Substitutions in a minibinder against a bacterial DUF1232 domain-containing protein

The binder covered a patch of helix and loop on its target, a bacterial DUF1232 domain-containing protein. Leucine, alanine, isoleucine and valine side chains lay there among polar and charged ones, contributed mainly by the two ends of the target chain.

Target sequence: MEKTLQKFYDLLPESLRSVAARHSQSLDSATADYLRDELKAYRKQAAAESLKNNCIDIELVDRMIETLKRLLSDFNRFNDAEKMVISAATRYFLDSEDAQLDFSDRFGFDDDLAVLNAALLAIGKEDMIVVRA

Starting binder, 92 residues: MSEEHREELKKLIEQIKEYGKEISHLRGRERFLALLEYARENMREIAKKVGLKDMIDVVQEVIDDPSLLLDVAAAVVQLKREVKKEMEAEAQ

Predicted starting complex, target first:
């Protein structure tokens, strides 16, 4: 297995590894554009839901989305394995949207943070790690 | 890195490793939480001067548990952000 991908999976809690591997897909310019549009749509959904539910940490959502958008905007600076890691973090974040919008679970973003921060460590971007306020 | 920053990094390493000996009976998450509390209370001035990657590496070496690297990195990032805000407030 490629070293960057292996590091990414090794950093994840075991329960998240199979789902993250499913999302570790190639990333080209069209896919990066698509994912950025999906993040924009997700942000609008989260904002609307936050007006109905004070438990949504919209500032955390914003920081995660901005981080993902920066990675996608600079995707040409990354090698193929790093692009797959960025794809996995982005797709995982987008794919868990229903669970996160159901805010009886106060840990709704913990898995998204773990996947994103593991991705950042695996691609050498520890300076971009997202933490709660 | 300046010579003063290298000396501060050496002090960080020595201080963290010495505390690591004091908590040698702890492992895993208990050891991580003990070191985190120690760093937040005792290492804020050093954290202002030491680079992020160096802090992560030293703390991870003391914890010596690869499954906690993500938690270590997040905790160190949080501490660096807190001390950066303190530095910005002092400059105003």
């Amino acid at each position: 297995m490629e070293k960057t991908l292996q590091k990414f999976y090794d950093l994840l809690p075991e329960s998240l590894r199979s789902v993250a591997a499913r999302h570790s897909q190639s990333l080209d310019s069209a896919t990066a554009d698509y994912l950025r549009d999906e993040l924009k749509a997700y942000r609008k959904q989260a904002a609307a839901e936050s007006l109905k539910n004070n438990c949504i940490d919209i500032e955390l959502v914003d920081r995660m989305i901005e981080t993902l958008k920066r990675l996608l905007s600079d995707f040409n600076r990354f090698n193929d394995a790093e692009k797959m890691v960025i794809s996995a973090a982005t797709r995982y974040f987008l794919d868990s949207e229903d669970a996160q919008l159901d805010f009886s679970d106060r840990f709704g973003f913990d898995d998204d943070l773990a996947v994103l921060n593991a991705a950042l460590l695996a691609i050498g971007k520890e300076d971009m790690i997202v933490v709660r306020a | 890195m300046s010579e003063e920053h290298r000396e501060e990094l050496k002090k960080l390493i020595e201080q963290i490793k010495e505390y690591g000996k004091e908590i040698s009976h702890l492992r895993g998450r208990e050891r991580f939480l003990a070191l985190l509390e120690y760093a937040r209370e005792n290492m804020r001035e050093i954290a202002k001067k030491v680079g992020l990657k160096d802090m992560i590496d030293v703390v991870q070496e003391v914890i010596d548990d690869p499954s906690l690297l993500l938690d270590v990195a997040a905790a160190v990032v949080q501490l660096k952000r807190e001390v950066k805000k303190e530095m910005e407030a002092e400059a105003q």

All structures were predicted, and every outcome was computed from their interfaces rather than measured. At the start, binder helix 4 placed L69 against target L11, L70 against target A114, N117 and A118, and A73 against target L121. Further along, binder V77 met target I129 and V131, and binder R81 met V131. Each round applied its substitutions to the best design so far and was compared with that design.

Round 1. What happened to predicted binding with K53->R was that it stayed about the same. On binder helix 3, lysine had only grazed target E126, whereas arginine rested against it. A positive side chain suits a glutamate, but no salt bridge formed, and the starting design was retained.

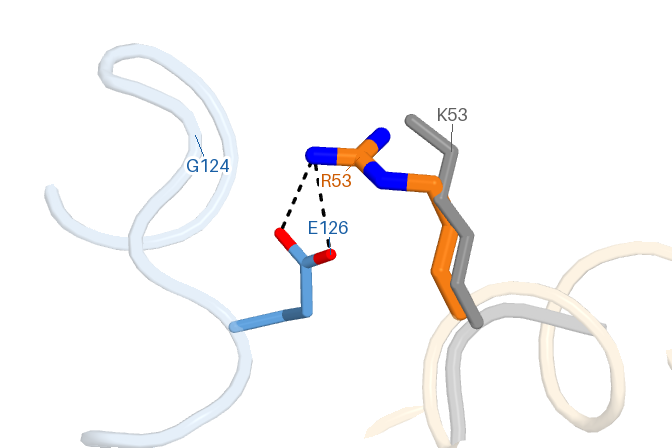
K53->R beside target G124 and E126, with the old side chain gray, the new one orange and target residues blue. The close-ups each come from a single predicted structure, whose polar contacts are dashed; the text follows the consensus of the predictions, so the two can differ.

Round 2. If given L70->K, the binder was predicted to bind far less strongly. The helix 4 leucine had covered target A114, N117 and A118, and the variant could not be placed reliably. A surface made largely of alanine methyl groups probably offered little compensation for burying a charge.

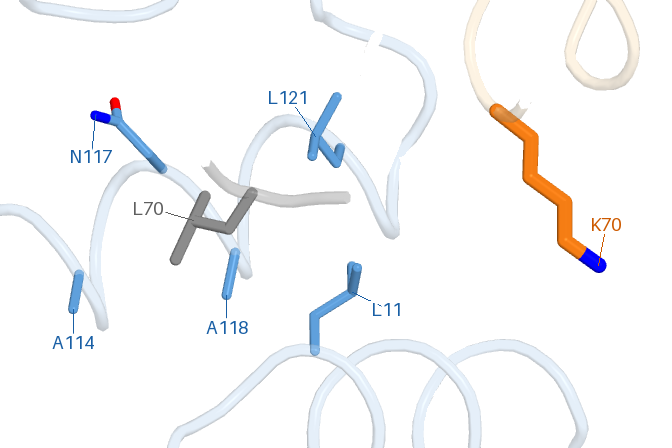
L70->K laid onto the earlier design's pose, with target L11, A114, N117, A118 and L121.

Round 3. When L52->R and K53->N were put into helix 3, predicted affinity fell sharply. Binder L52 had leaned on target E126, with K53 just reaching it. Although arginine could in principle pair with that glutamate, no dependable binding arrangement emerged, and the loss could not be assigned to either substitution.

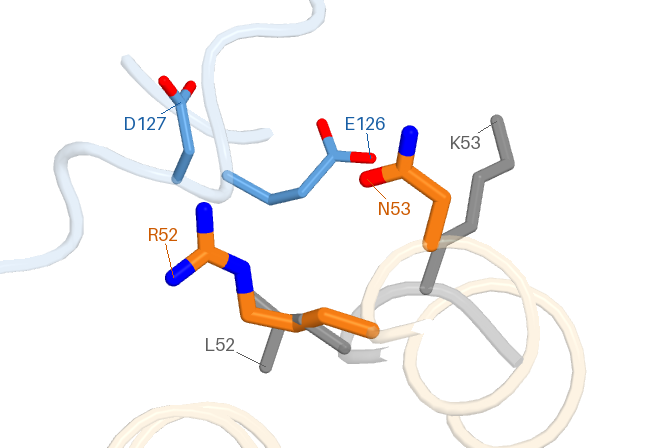
L52->R and K53->N near target E126 and D127.

Round 4. The next pair was L52->A and K53->R. Relative to the best design so far, computed affinity was greatly raised, and both were carried forward. Binder A52 scarcely reached target E126, while R53 lay against it, formed a salt bridge with it and hydrogen-bonded to the backbone of target G124. The binder shifted, bringing its R29, F32 and P66 onto target R132, V131 and L12, respectively, and taking its A73 off target L121. Since K53->R alone had changed little, the smaller residue at 52 may have permitted the new fit, though alanine was never tested alone.

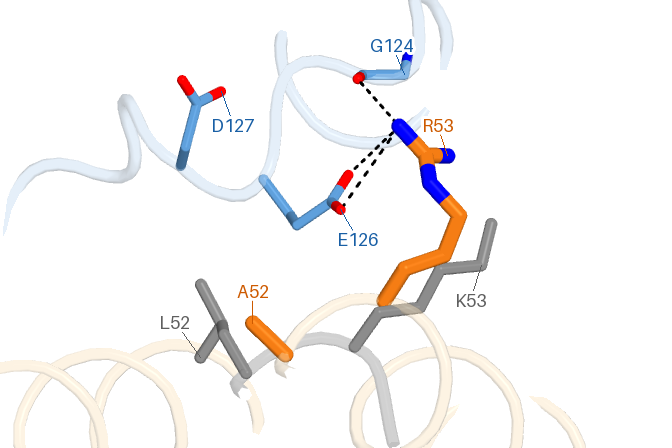
L52->A and K53->R with target G124, E126 and D127.

Round 5. With V77->A, modelled binding went down steeply. The valine on helix 4 had sat against target I129, and the alanine variant had no trustworthy placement. Removing the valine's branches probably left too little side chain to reach this hydrophobic part of the target loop.

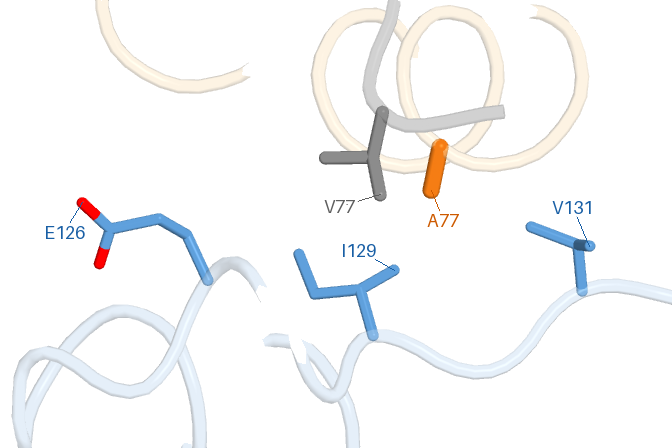
V77->A beside target E126, I129 and V131.

Round 6. Edited by A74->W, the binder was expected to hold the target much less strongly. This helix 4 alanine had lightly brushed target I129 and V131. The variant's position was uncertain, but the result suggested that the gap was too small for an indole ring.

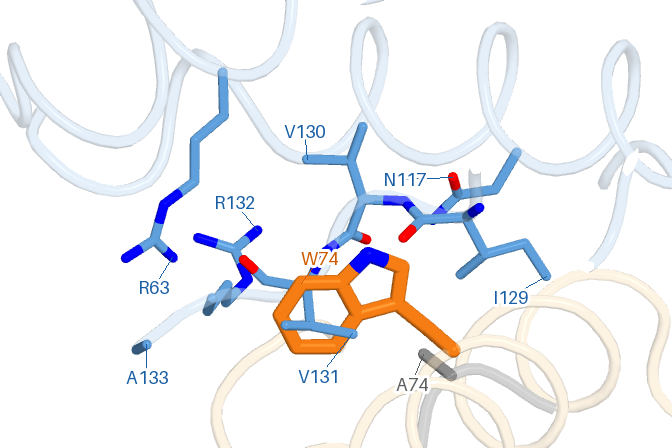
A74->W overlaid on the earlier design's pose, among target residues including N117, I129 and V131.

Round 7. When I56->Y was introduced, computed affinity dropped by a large margin. On helix 3, isoleucine had contacted target E126; tyrosine instead lay against target K7 and L121 and hydrogen-bonded to K7. Binder V77 gained contact with target E126, but binder L70 lost target N117, and binder R53 came near the similarly charged K7. That repulsion and the altered packing may have outweighed the new hydrogen bond.

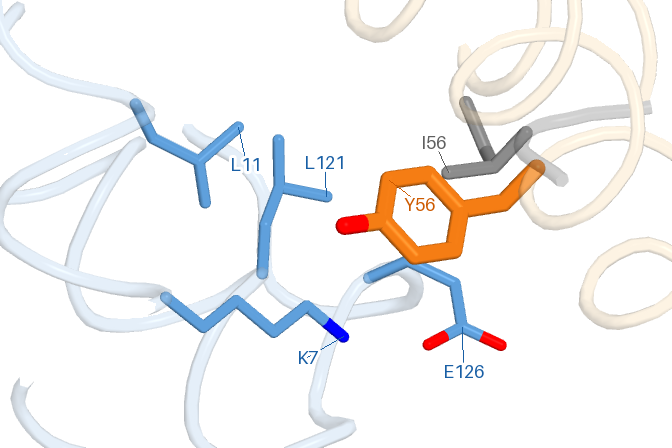
I56->Y with target K7, L11, L121 and E126.

Round 8. S67->K and L70->M were made together on helix 4, and predicted affinity was greatly lowered. Lysine settled against target P13, which serine had only skimmed. Methionine kept target N117 and A118 and added L11 and L121, but lost A114. Branched leucine may have fitted this patch better than flexible methionine, although the lysine could equally have been responsible.

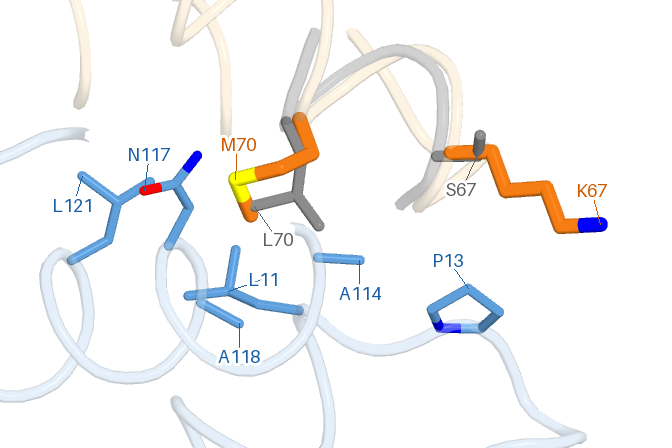
S67->K and L70->M with target L11, P13, A114, N117, A118 and L121.

Round 9. What R81->L did to predicted binding was to reduce it severely. In the best design so far, this helix 4 arginine hydrogen-bonded to the backbone of target D127 and I129. Leucine made no consistent contact. Its side chain cannot donate hydrogen bonds, so the substitution probably released an anchor on the target backbone.

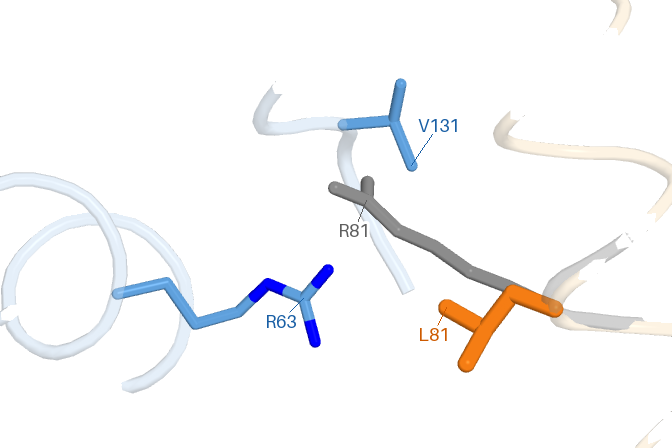
R81->L with target R63 and V131, the old binder laid onto the new pose.

Round 10. If it carried R29->K and S67->E, the binder was predicted to bind about as strongly, and neither was kept. On helix 2, lysine preserved the contact with target R132 but lacked arginine's hydrogen bond to the backbone of target A133. Glutamate at 67 met target P13 more fully than serine had. These changes were apparently minor or offset each other.

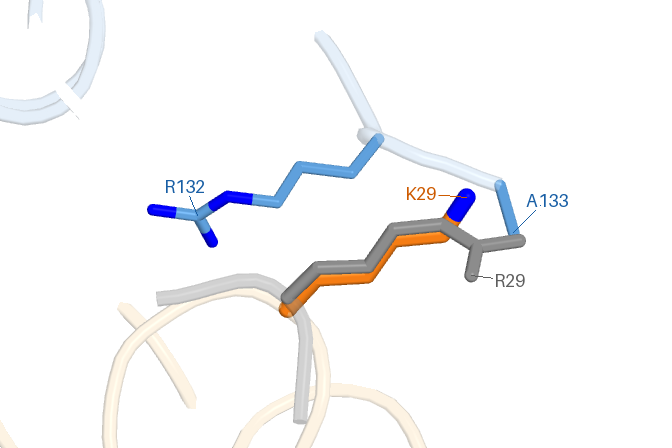
R29->K beside target R132 and A133.

Round 11. When R53->K and R81->L were combined, modelled affinity fell a long way. Binder K53 still touched target E126, but without the salt bridge or the hydrogen bond to target G124. Binder L81 again lacked arginine's backbone bonds and found no lasting partner. Because R81->L had been very costly alone, it could have accounted for this loss.

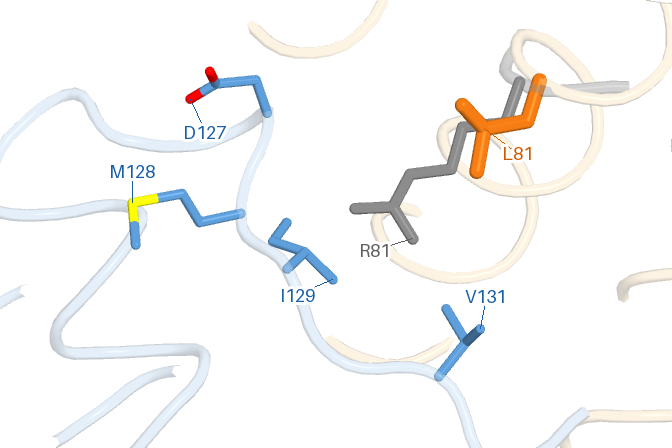
R81->L with target D127, M128, I129 and V131.

Round 12. The substitutions were F32->I on helix 2 and Q60->S on helix 3. Against the best design so far, expected affinity was much lower. Phenylalanine had lain over target V131 and R132, and glutamine had grazed target K7 and L11. Neither replacement stayed in contact, and binder R29 also came away from R132. Losing the ring's broad face was a plausible cause, but was not isolated.

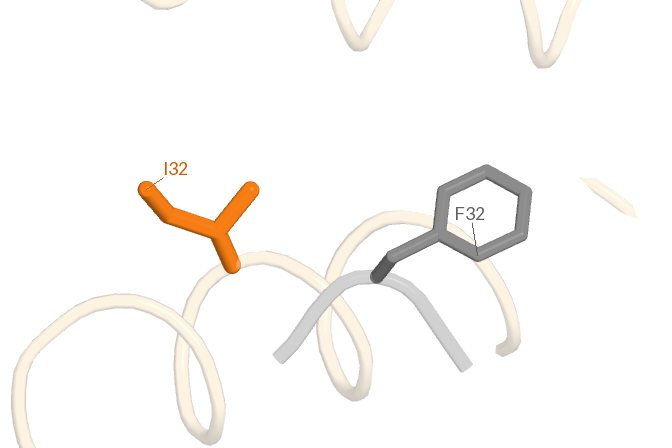
F32->I with the old binder laid onto the new pose and no target residue near enough to be drawn.

Round 13. With P66->D, computed binding went far down. Proline, early in helix 4, had nestled against target L12 and P13. Aspartate kept P13, contacted target E14, hydrogen-bonded to its backbone and formed a salt bridge with target R17. However, it left L12 and brought negative charge close to that of E14. These costs, with that of stripping water from a carboxylate, probably exceeded the polar gains.

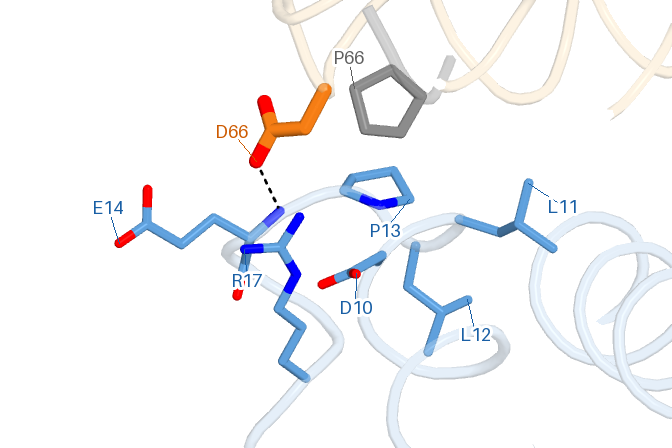
P66->D among target D10, L11, L12, P13, E14 and R17.

Round 14. Once edited by Q60->M, the binder was predicted to bind more strongly, and it became the best design so far. Methionine on helix 3 pressed against target K7 and L11, which glutamine had hardly reached. Its flexible nonpolar chain likely suited the leucine and the hydrocarbon stem of the lysine. Elsewhere, binder I56 gained target L121, while binder L70 lost target N117.

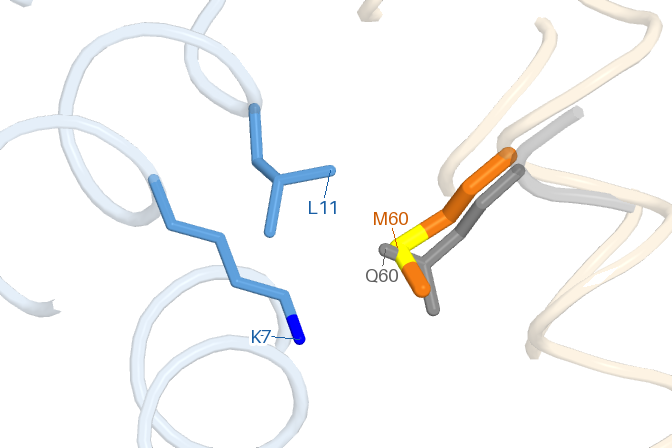
Q60->M beside target K7 and L11.

Round 15. When G28->W and P66->Y were put in, predicted affinity declined steeply. Binder G28, in a loop, had been at the fringe of target D110 and R132, while binder P66 had rested on target L12 and P13. No reliable complex was obtained. Either large ring might have crowded the interface, and replacing glycine or proline can also disturb the binder's backbone.

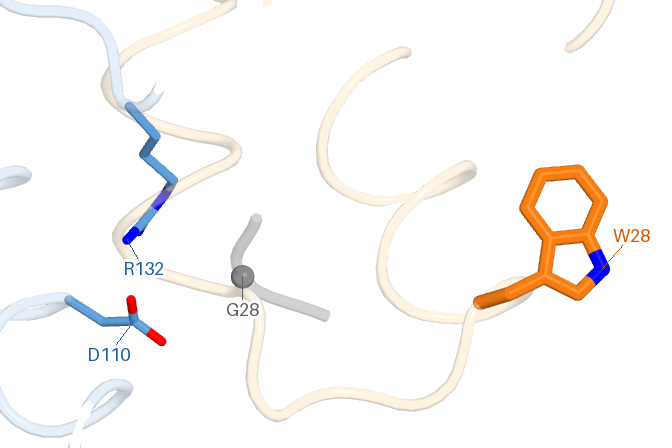
G28->W superimposed on the earlier design's pose, with target D110 and R132.

Round 16. In the case of V77->R, modelled affinity was greatly lowered. Valine's contact with target I129 gave way to an uncertain placement, despite the acidic target E126 and D127 nearby. Together with the alanine result, this suggested that the position called for a nonpolar side chain of moderate size.

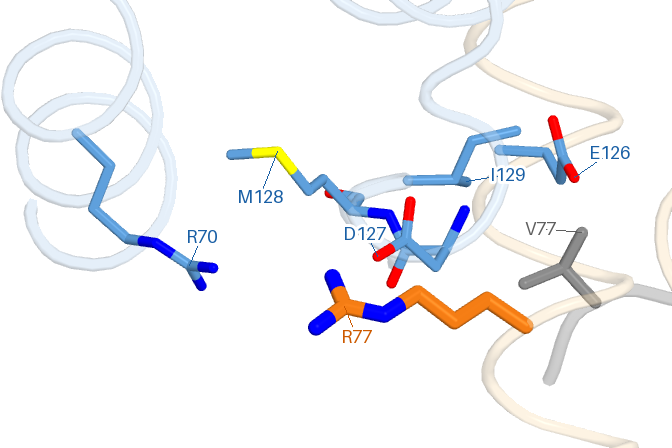
V77->R laid onto the earlier design's pose, with target R70, E126, D127, M128 and I129.

Round 17. With F32->Y and R53->K, predicted binding stayed roughly level, and neither was adopted. Tyrosine kept the ring's contacts with target V131 and R132. Lysine remained against target E126 but lost the salt bridge and the bond to target G124. Meanwhile, binder R29 gained a hydrogen bond to the backbone of target A133, and binder L70 regained target N117. Either these gains compensated, or the polar bonds of R53 contributed only modestly.

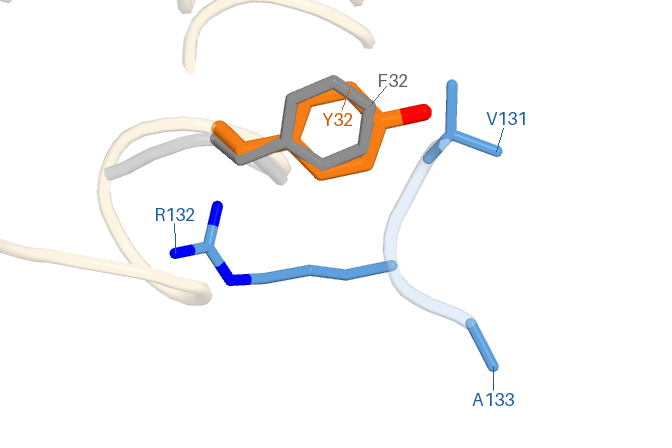
F32->Y beside target V131, R132 and A133.

The best design overall came from round 14 and carried L52->A, K53->R and Q60->M. It was predicted to bind far better than the starting design, and its interface was modelled with confidence.

Final sequence: MSEEHREELKKLIEQIKEYGKEISHLRGRERFLALLEYARENMREIAKKVGARDMIDVVMEVIDDPSLLLDVAAAVVQLKREVKKEMEAEAQ

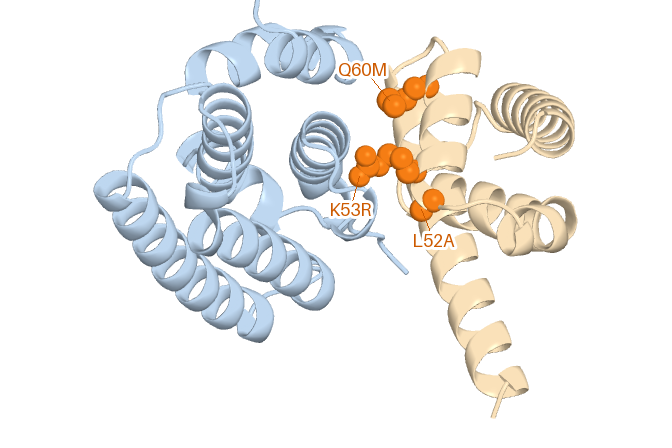
The whole final complex, with the target pale blue, the binder pale orange and side chains that differ from the start as orange spheres.

For this target, the predictions favored compact nonpolar side chains along binder helix 4: proline at 66 against target L12 and P13, leucine at 70 over target A114 and A118, a small residue at 74, and valine at 77 against target I129. They also favored arginine at 81, bonded to the backbone of target D127 and I129. Binder L69 and Q78 contacted target L11 and V131, respectively, but were never varied.

On binder helix 3, the predictions favored alanine at 52 paired with a long positive residue at 53 beside target E126, isoleucine at 56 against target L121 and E126, and methionine at 60 against target K7 and L11. On helix 2, an aromatic ring at 32 appeared to suit target V131 and R132, while either arginine or lysine at 29 could contact R132.

The predictions disfavored charge at binder positions 66, 70 and 77, large rings at 56 and 74, a shortened side chain at 77, and leucine at 81. Added hydrogen bonds or salt bridges did not improve predicted binding where they also displaced existing packing and brought like charges together.